# Nanobody recognition of a helical site on a Streptomyces DeoR family regulator

A protein surface that mixes arginines with small and nonpolar residues poses a chemical problem: a binder must accommodate long, flexible, positively charged side chains while fitting closely against the low relief between them. The site studied here, on a DeoR family transcriptional regulator from Streptomyces, was of this kind. It comprised a helical face rich in arginine, alanine and threonine, together with a short loop of proline, leucine and glycine.

The target sequence, which may represent a single domain, was: MSASTDRARIRTLLATVRREGGIWTTSRAQDVYRPLGIVQRGTARRDLALLAEHGHLVEVPGHDRTYRVNQARDAA

The starting binder, a nanobody (VHH), was: DVQLVESGGGLVQPGGSLRLSCAASESIFSDNAMAWYRQGPGEQRELVAVIHDDGATVYADSVKGRFTISRDNAKNMVYLLMSNLRPEDTAVYYCNRIGGRPWGQGTQVTVSS

All structures and binding effects described here were computed, and none was measured. Residues are numbered sequentially along each chain, not by an antibody convention. A script chose the mutations and applied each set to the baseline, the best design up to that point.

In the starting model, the binder's CDR2 loop lay against the helix. Its His52 hydrogen-bonded to target Thr12 and the backbone of Ala8, its Asp53 and Asp54 formed salt bridges with target Arg11, and its Val58 rested on target Ala8 and Leu36. Further along the helix, binder Asn32 (CDR1) and Arg97 (CDR3) met target Arg19, while binder Ile98 covered target Ala15 and Thr16. Framework residues Leu47 and Asp61 engaged the target loop from Pro35 to Gly37.

(1) H52T versus the baseline: weaker predicted binding. Binder His52 had combined hydrogen bonds to target Ala8 and Thr12 with packing against Arg11, and the threonine variant could not be placed reliably on the target. Threonine can also form hydrogen bonds, but it probably lacked the reach and flat surface of the imidazole ring.

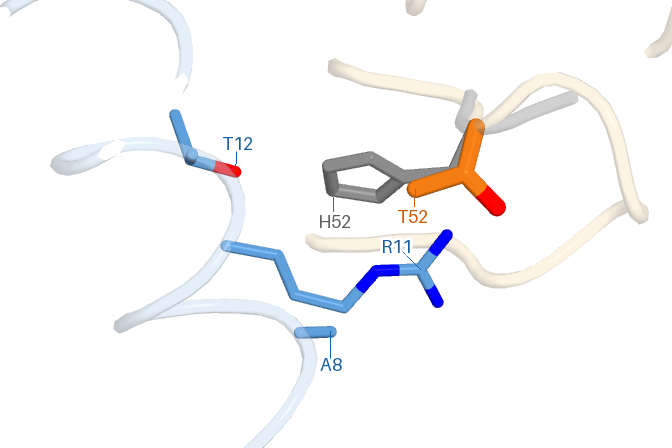
H52T laid onto the earlier design's pose, with the old side chain in gray, the new one in orange, and target Ala8, Arg11 and Thr12 in blue. These views use one predicted model apiece and draw its polar contacts as dashes; the text follows the consensus of the predictions, so the two can differ.

(2) D54Q and G99Q on the binder: predicted binding fell relative to the baseline. The first mutation removed a charge paired with target Arg11, and the second added a long CDR3 side chain where glycine had only grazed target Arg19 and Glu20. No dependable binding mode emerged, and either mutation could have been responsible.

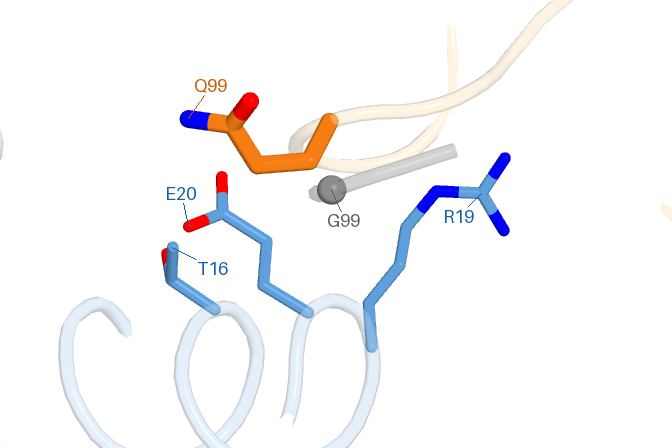
G99Q with target Thr16, Arg19 and Glu20.

(3) Four mutations were made in the binder's CDR2: H52Y, D54N, V58R and Y59F. The predicted outcome for binding was a decline. Together they enlarged the hydrogen-bonding residue at 52, neutralized a partner of target Arg11, put a cation where valine had met target Ala8 and Leu36, and removed a hydroxyl at the interface margin. The complex became uncertain, and these effects could not be separated.

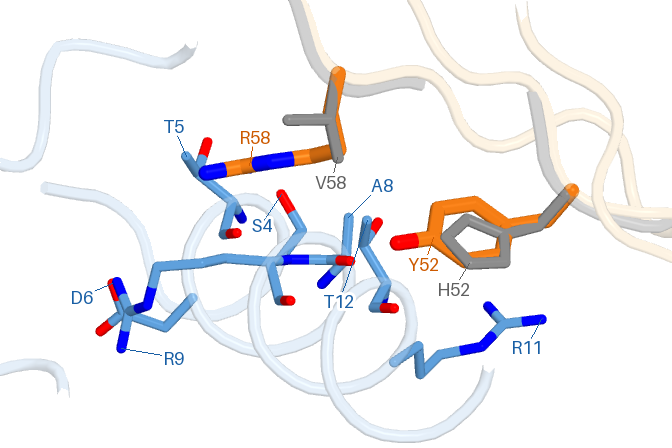
H52Y and V58R laid onto the earlier pose, with target residues including Ala8, Arg9, Arg11 and Thr12.

(4) N32A, D54S, R97G and G100F, set against the baseline, were predicted to bind more weakly. Binder Asn32 had hydrogen-bonded to target Arg19, binder Arg97 had packed against it despite their like charges, and Gly100 had skirted it. Any relief of repulsion was apparently outweighed by the loss of these contacts, the loss of the binder's Asp54 charge, or the added phenyl ring. The model gave no trustworthy arrangement to distinguish among them.

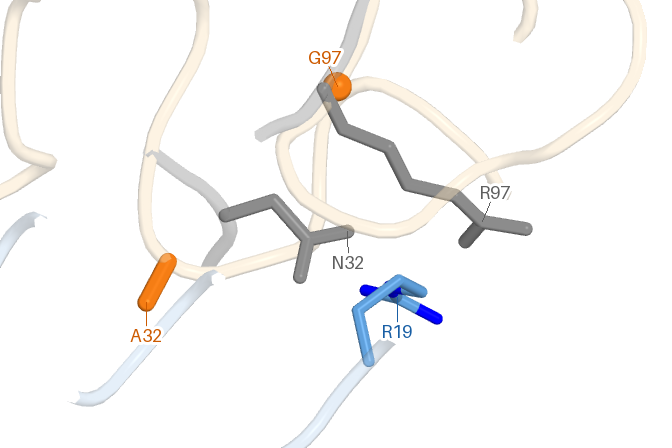
N32A and R97G laid onto the earlier pose, with target Arg19.

(5) D53E and I98L on the binder: predicted binding rose above the baseline. Binder Glu53 kept the salt bridge to target Arg11, while Leu98 shifted the CDR3 packing from target Ala15 and Thr16 to Thr12 and Ala15. Framework Leu47 lost contact with target Leu36. Leucine's different branching may have suited the helix, although neither mutation was tested alone. Both were carried forward.

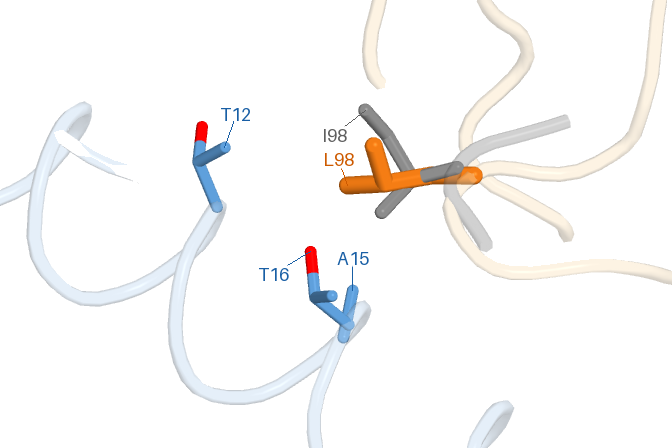
I98L with target Thr12, Ala15 and Thr16.

(6) One mutation was made to the binder: G99K. The computed outcome for binding was a large decline. Glycine had sat lightly against target Thr16, Arg19 and Glu20, and with lysine no convincing complex formed. Although Glu20 offered an opposite charge, a long cation probably crowded the helix or was repelled by Arg19.

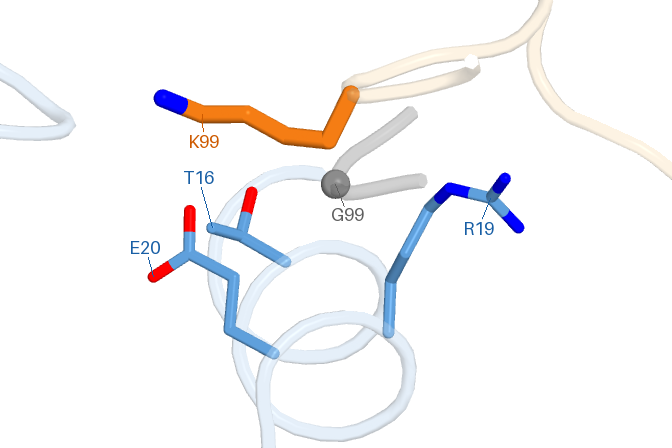
G99K with target Thr16, Arg19 and Glu20.

(7) G99A versus the baseline: stronger predicted binding. Alanine turned glancing contacts into packing against target Thr16 and Arg19, and the backbone of binder Leu98 gained a hydrogen bond to Arg19. A methyl group plausibly filled a space too small for lysine, and it may also have restrained the loop. Ala99 entered the baseline.

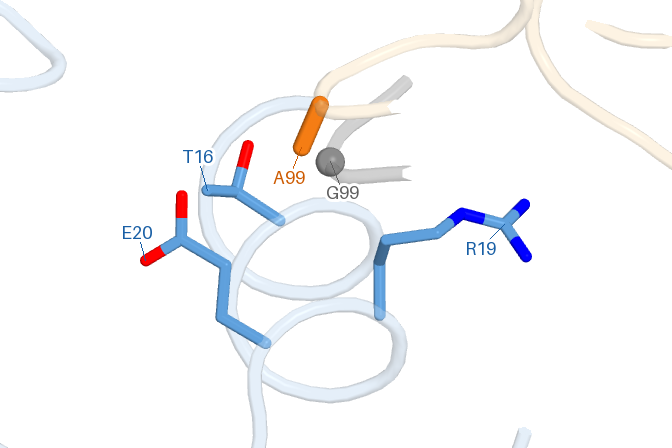
G99A with target Thr16, Arg19 and Glu20.

(8) A99G and R101G on the binder: modelled binding went down from the baseline. The reversion removed the packing on target Thr16 and Arg19, and binder Leu98 lost its backbone hydrogen bond while gaining contact with target Ala15. Binder position 101 had no persistent target contact in either form. The result agreed with trial 7, although an indirect effect of R101G could not be excluded.

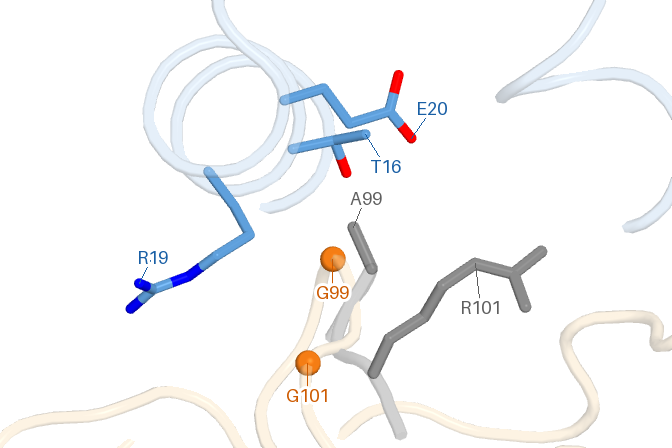
A99G and R101G with target Thr16, Arg19 and Glu20.

(9) Two mutations were made in the binder's CDR1: I28V and A33P. The predicted outcome for binding was an improvement. Neither original residue had made lasting contact with the target, and afterwards only Pro33 brushed target Ala15. The contacts therefore did not explain the gain, though proline may have stiffened the loop. Both mutations were retained.

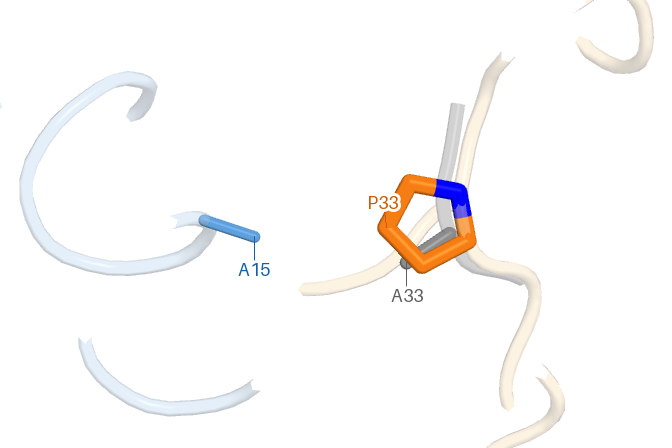
A33P with target Ala15.

(10) A56G with V58L, compared with the baseline, gave weaker predicted binding. Binder Leu58 reached target Arg9 and Thr12 in addition to Ala8 and Leu36, and binder Leu47 and His52 gained packing on target Leu36 and Ala8, respectively. However, position 56 gave up its faint contact with target Ala8 and Arg11, and binder Glu53 lost its salt bridge. The broader packing seemingly did not repay these losses.

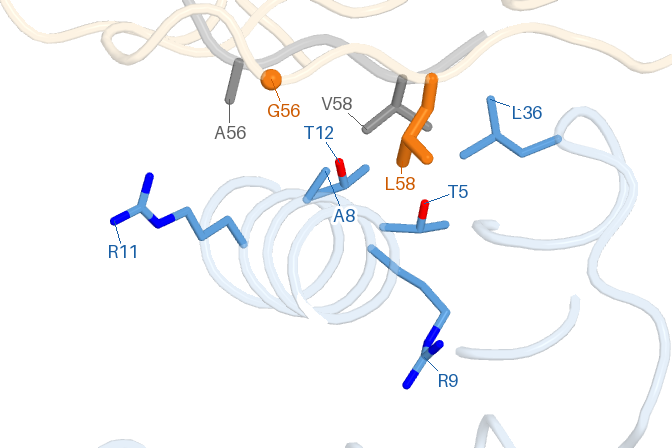
V58L and A56G with target residues including Ala8, Arg9, Arg11 and Leu36.

(11) A56G alone on the binder: predicted binding fell far below the baseline. Only the light contacts with target Ala8 and Arg11 disappeared, too little to explain so large an effect. Glycine may have loosened the CDR2 turn that presented the acidic residues. By comparison, V58L appeared to have offset part of this cost in trial 10.

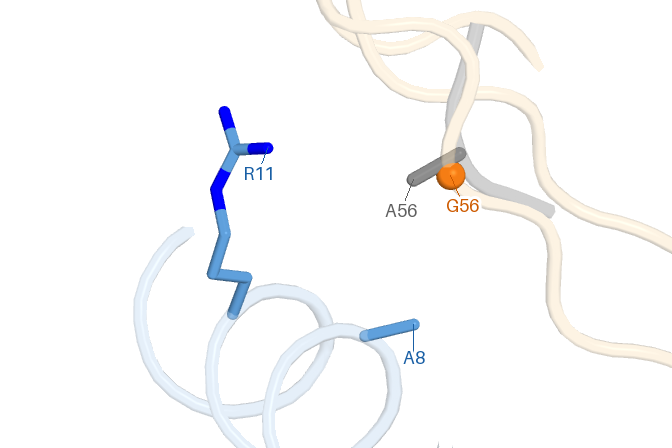
A56G with target Ala8 and Arg11.

(12) Four mutations were made to the binder: E53D, A56G, T57A and V58L. The computed outcome for binding was an improvement. Binder Leu58 packed against target Ala8, Arg9 and Leu36, and Asp53 held the salt bridge to target Arg11 that glutamate had lost in trial 10. Binder Pro33, Leu47 and His52 gained packing on target Ala15, Leu36 and Ala8, respectively, while binder Asp61 released the target loop. The shorter acid may have suited a turn containing Gly56, but T57A also distinguished this variant from trial 10, even though that position only grazed target Ala8. All four were carried forward.

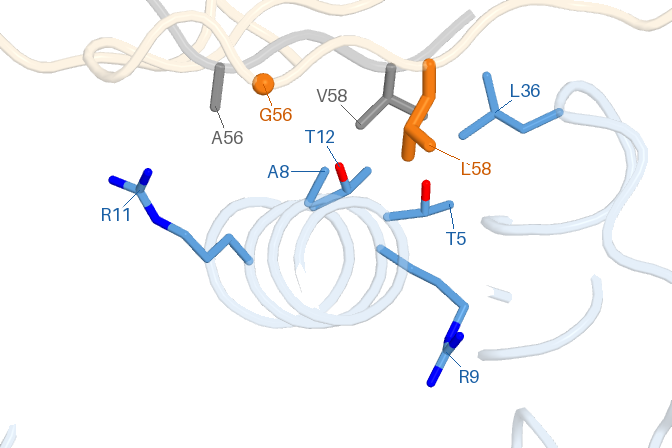
V58L and A56G with target Thr5, Ala8, Arg9, Arg11, Thr12 and Leu36.

(13) D53R and L98K versus the baseline: much weaker predicted binding. Binder Asp53 had paired with target Arg11, and Leu98 had rested on target Thr12. The variant found no reliable orientation, plausibly because one mutation turned attraction into repulsion and the other put a charge into a packing position.

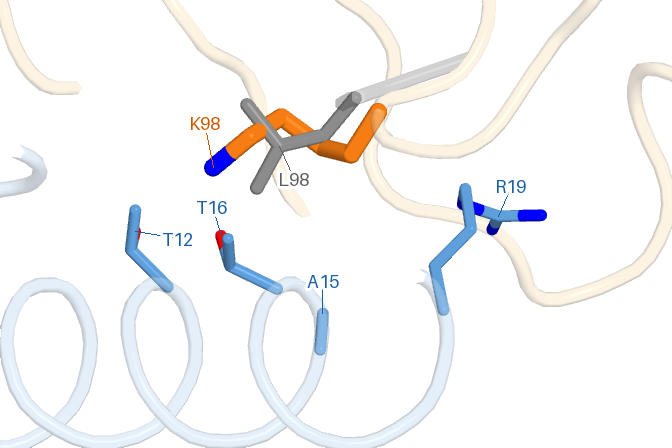
L98K laid onto the earlier pose, with target Thr12, Ala15, Thr16 and Arg19.

(14) L98D and A99Q on the binder: predicted binding dropped sharply from the baseline. The nonpolar side chains lying against target Thr12 and Arg19 both became polar, and the complex was no longer well defined. Burial of a carboxylate or crowding by glutamine could have been responsible, which suggested that adding negative charge was not in itself enough on this basic surface.

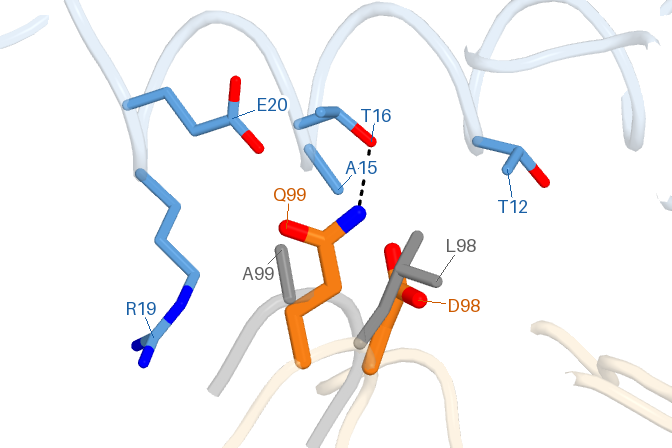
A99Q and L98D with target Thr12, Ala15, Thr16, Arg19 and Glu20.

(15) One mutation was made in the binder's CDR2: V50L. The predicted outcome for binding was essentially no change. Leucine packed against target Thr12 and Leu36, which valine had scarcely reached, but the added contact brought no evident benefit. The baseline kept Val50.

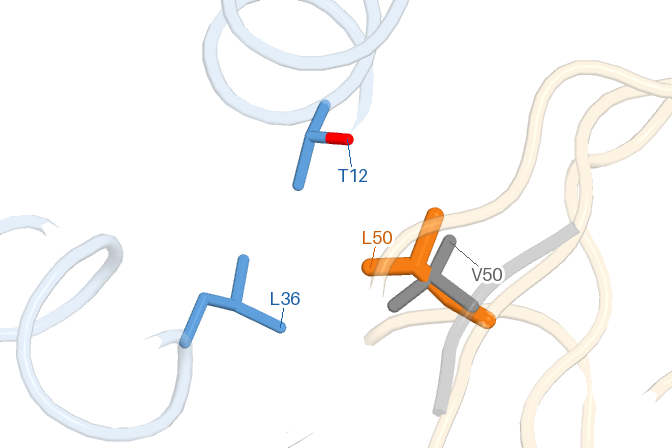
V50L with target Thr12 and Leu36.

(16) D54S versus the baseline: far weaker predicted binding. Binder Asp54 had by this stage formed salt bridges with both Arg7 and Arg11 of the target, whereas serine made only a hydrogen bond to Arg11. This isolated mutation implied that a neutral polar group could not replace the charge, consistent with trials 2, 3 and 4.

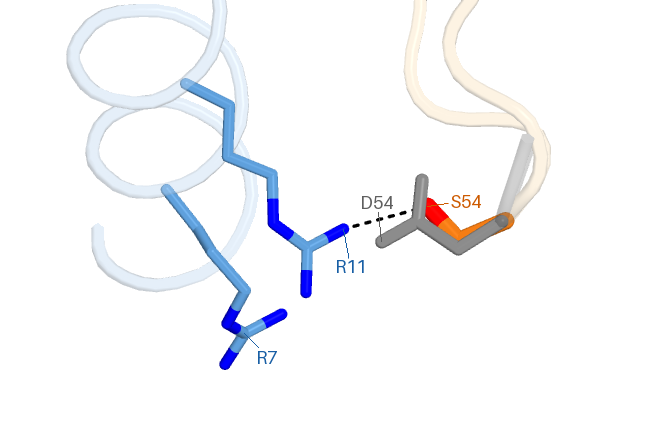
D54S with target Arg7 and Arg11.

(17) D54K and L58W on the binder: modelled binding fell steeply relative to the baseline. Lysine reversed the charge facing target Arg7 and Arg11, and tryptophan introduced a bulky ring where leucine had fitted against target Ala8, Arg9 and Leu36. The variant could not be positioned with confidence. Repulsion was a likely contributor, and the separate effect of tryptophan remained unknown.

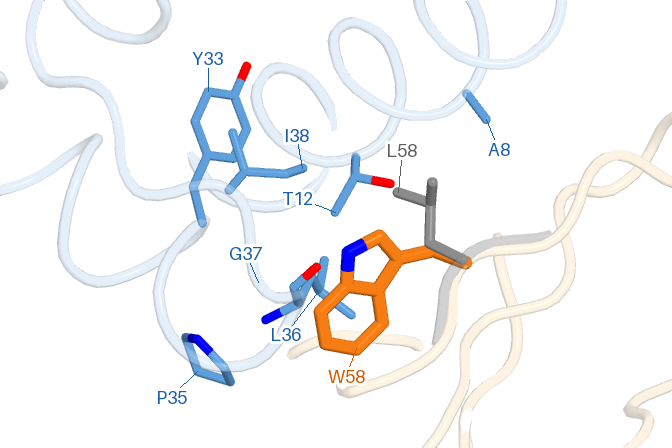
L58W laid onto the earlier pose, with target residues including Ala8, Thr12, Pro35 and Leu36.

The best design overall was that of trial 12: DVQLVESGGGLVQPGGSLRLSCAASESVFSDNPMAWYRQGPGEQRELVAVIHDDGGALYADSVKGRFTISRDNAKNMVYLLMSNLRPEDTAVYYCNRLAGRPWGQGTQVTVSS

It differed from the start by I28V, A33P, A56G, T57A, V58L, I98L and G99A. It was predicted to bind far better than the starting nanobody, with moderate confidence in the modelled interface.

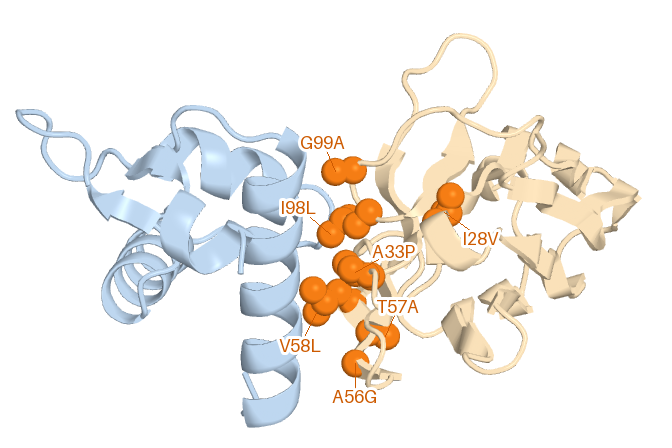
The final complex, with the target in pale blue, the binder in pale orange, and the side chains that differ from the start as orange spheres.

Taken together, the predictions favored a binder whose CDR2 presented carboxylates to the target's arginines: Asp54 toward Arg7 and Arg11, and an acid at 53 toward Arg11. Beside these they favored binder His52, bonded to target Ala8 and Thr12, and an aliphatic residue at 58, which joined framework Leu47 on target Leu36. In CDR3 they favored a nonpolar residue such as leucine at 98 and the small methyl group of Ala99 against target Arg19. Binder Pro33 and Gly56 were favored only as parts of combinations, and Gly56 was costly alone. The predictions argued against neutralizing Asp54, shortening His52 to threonine or placing lysine at 99. Less directly, through combined mutations, they also argued against cations at 53, 54 or 58 and a charge of either sign at 98.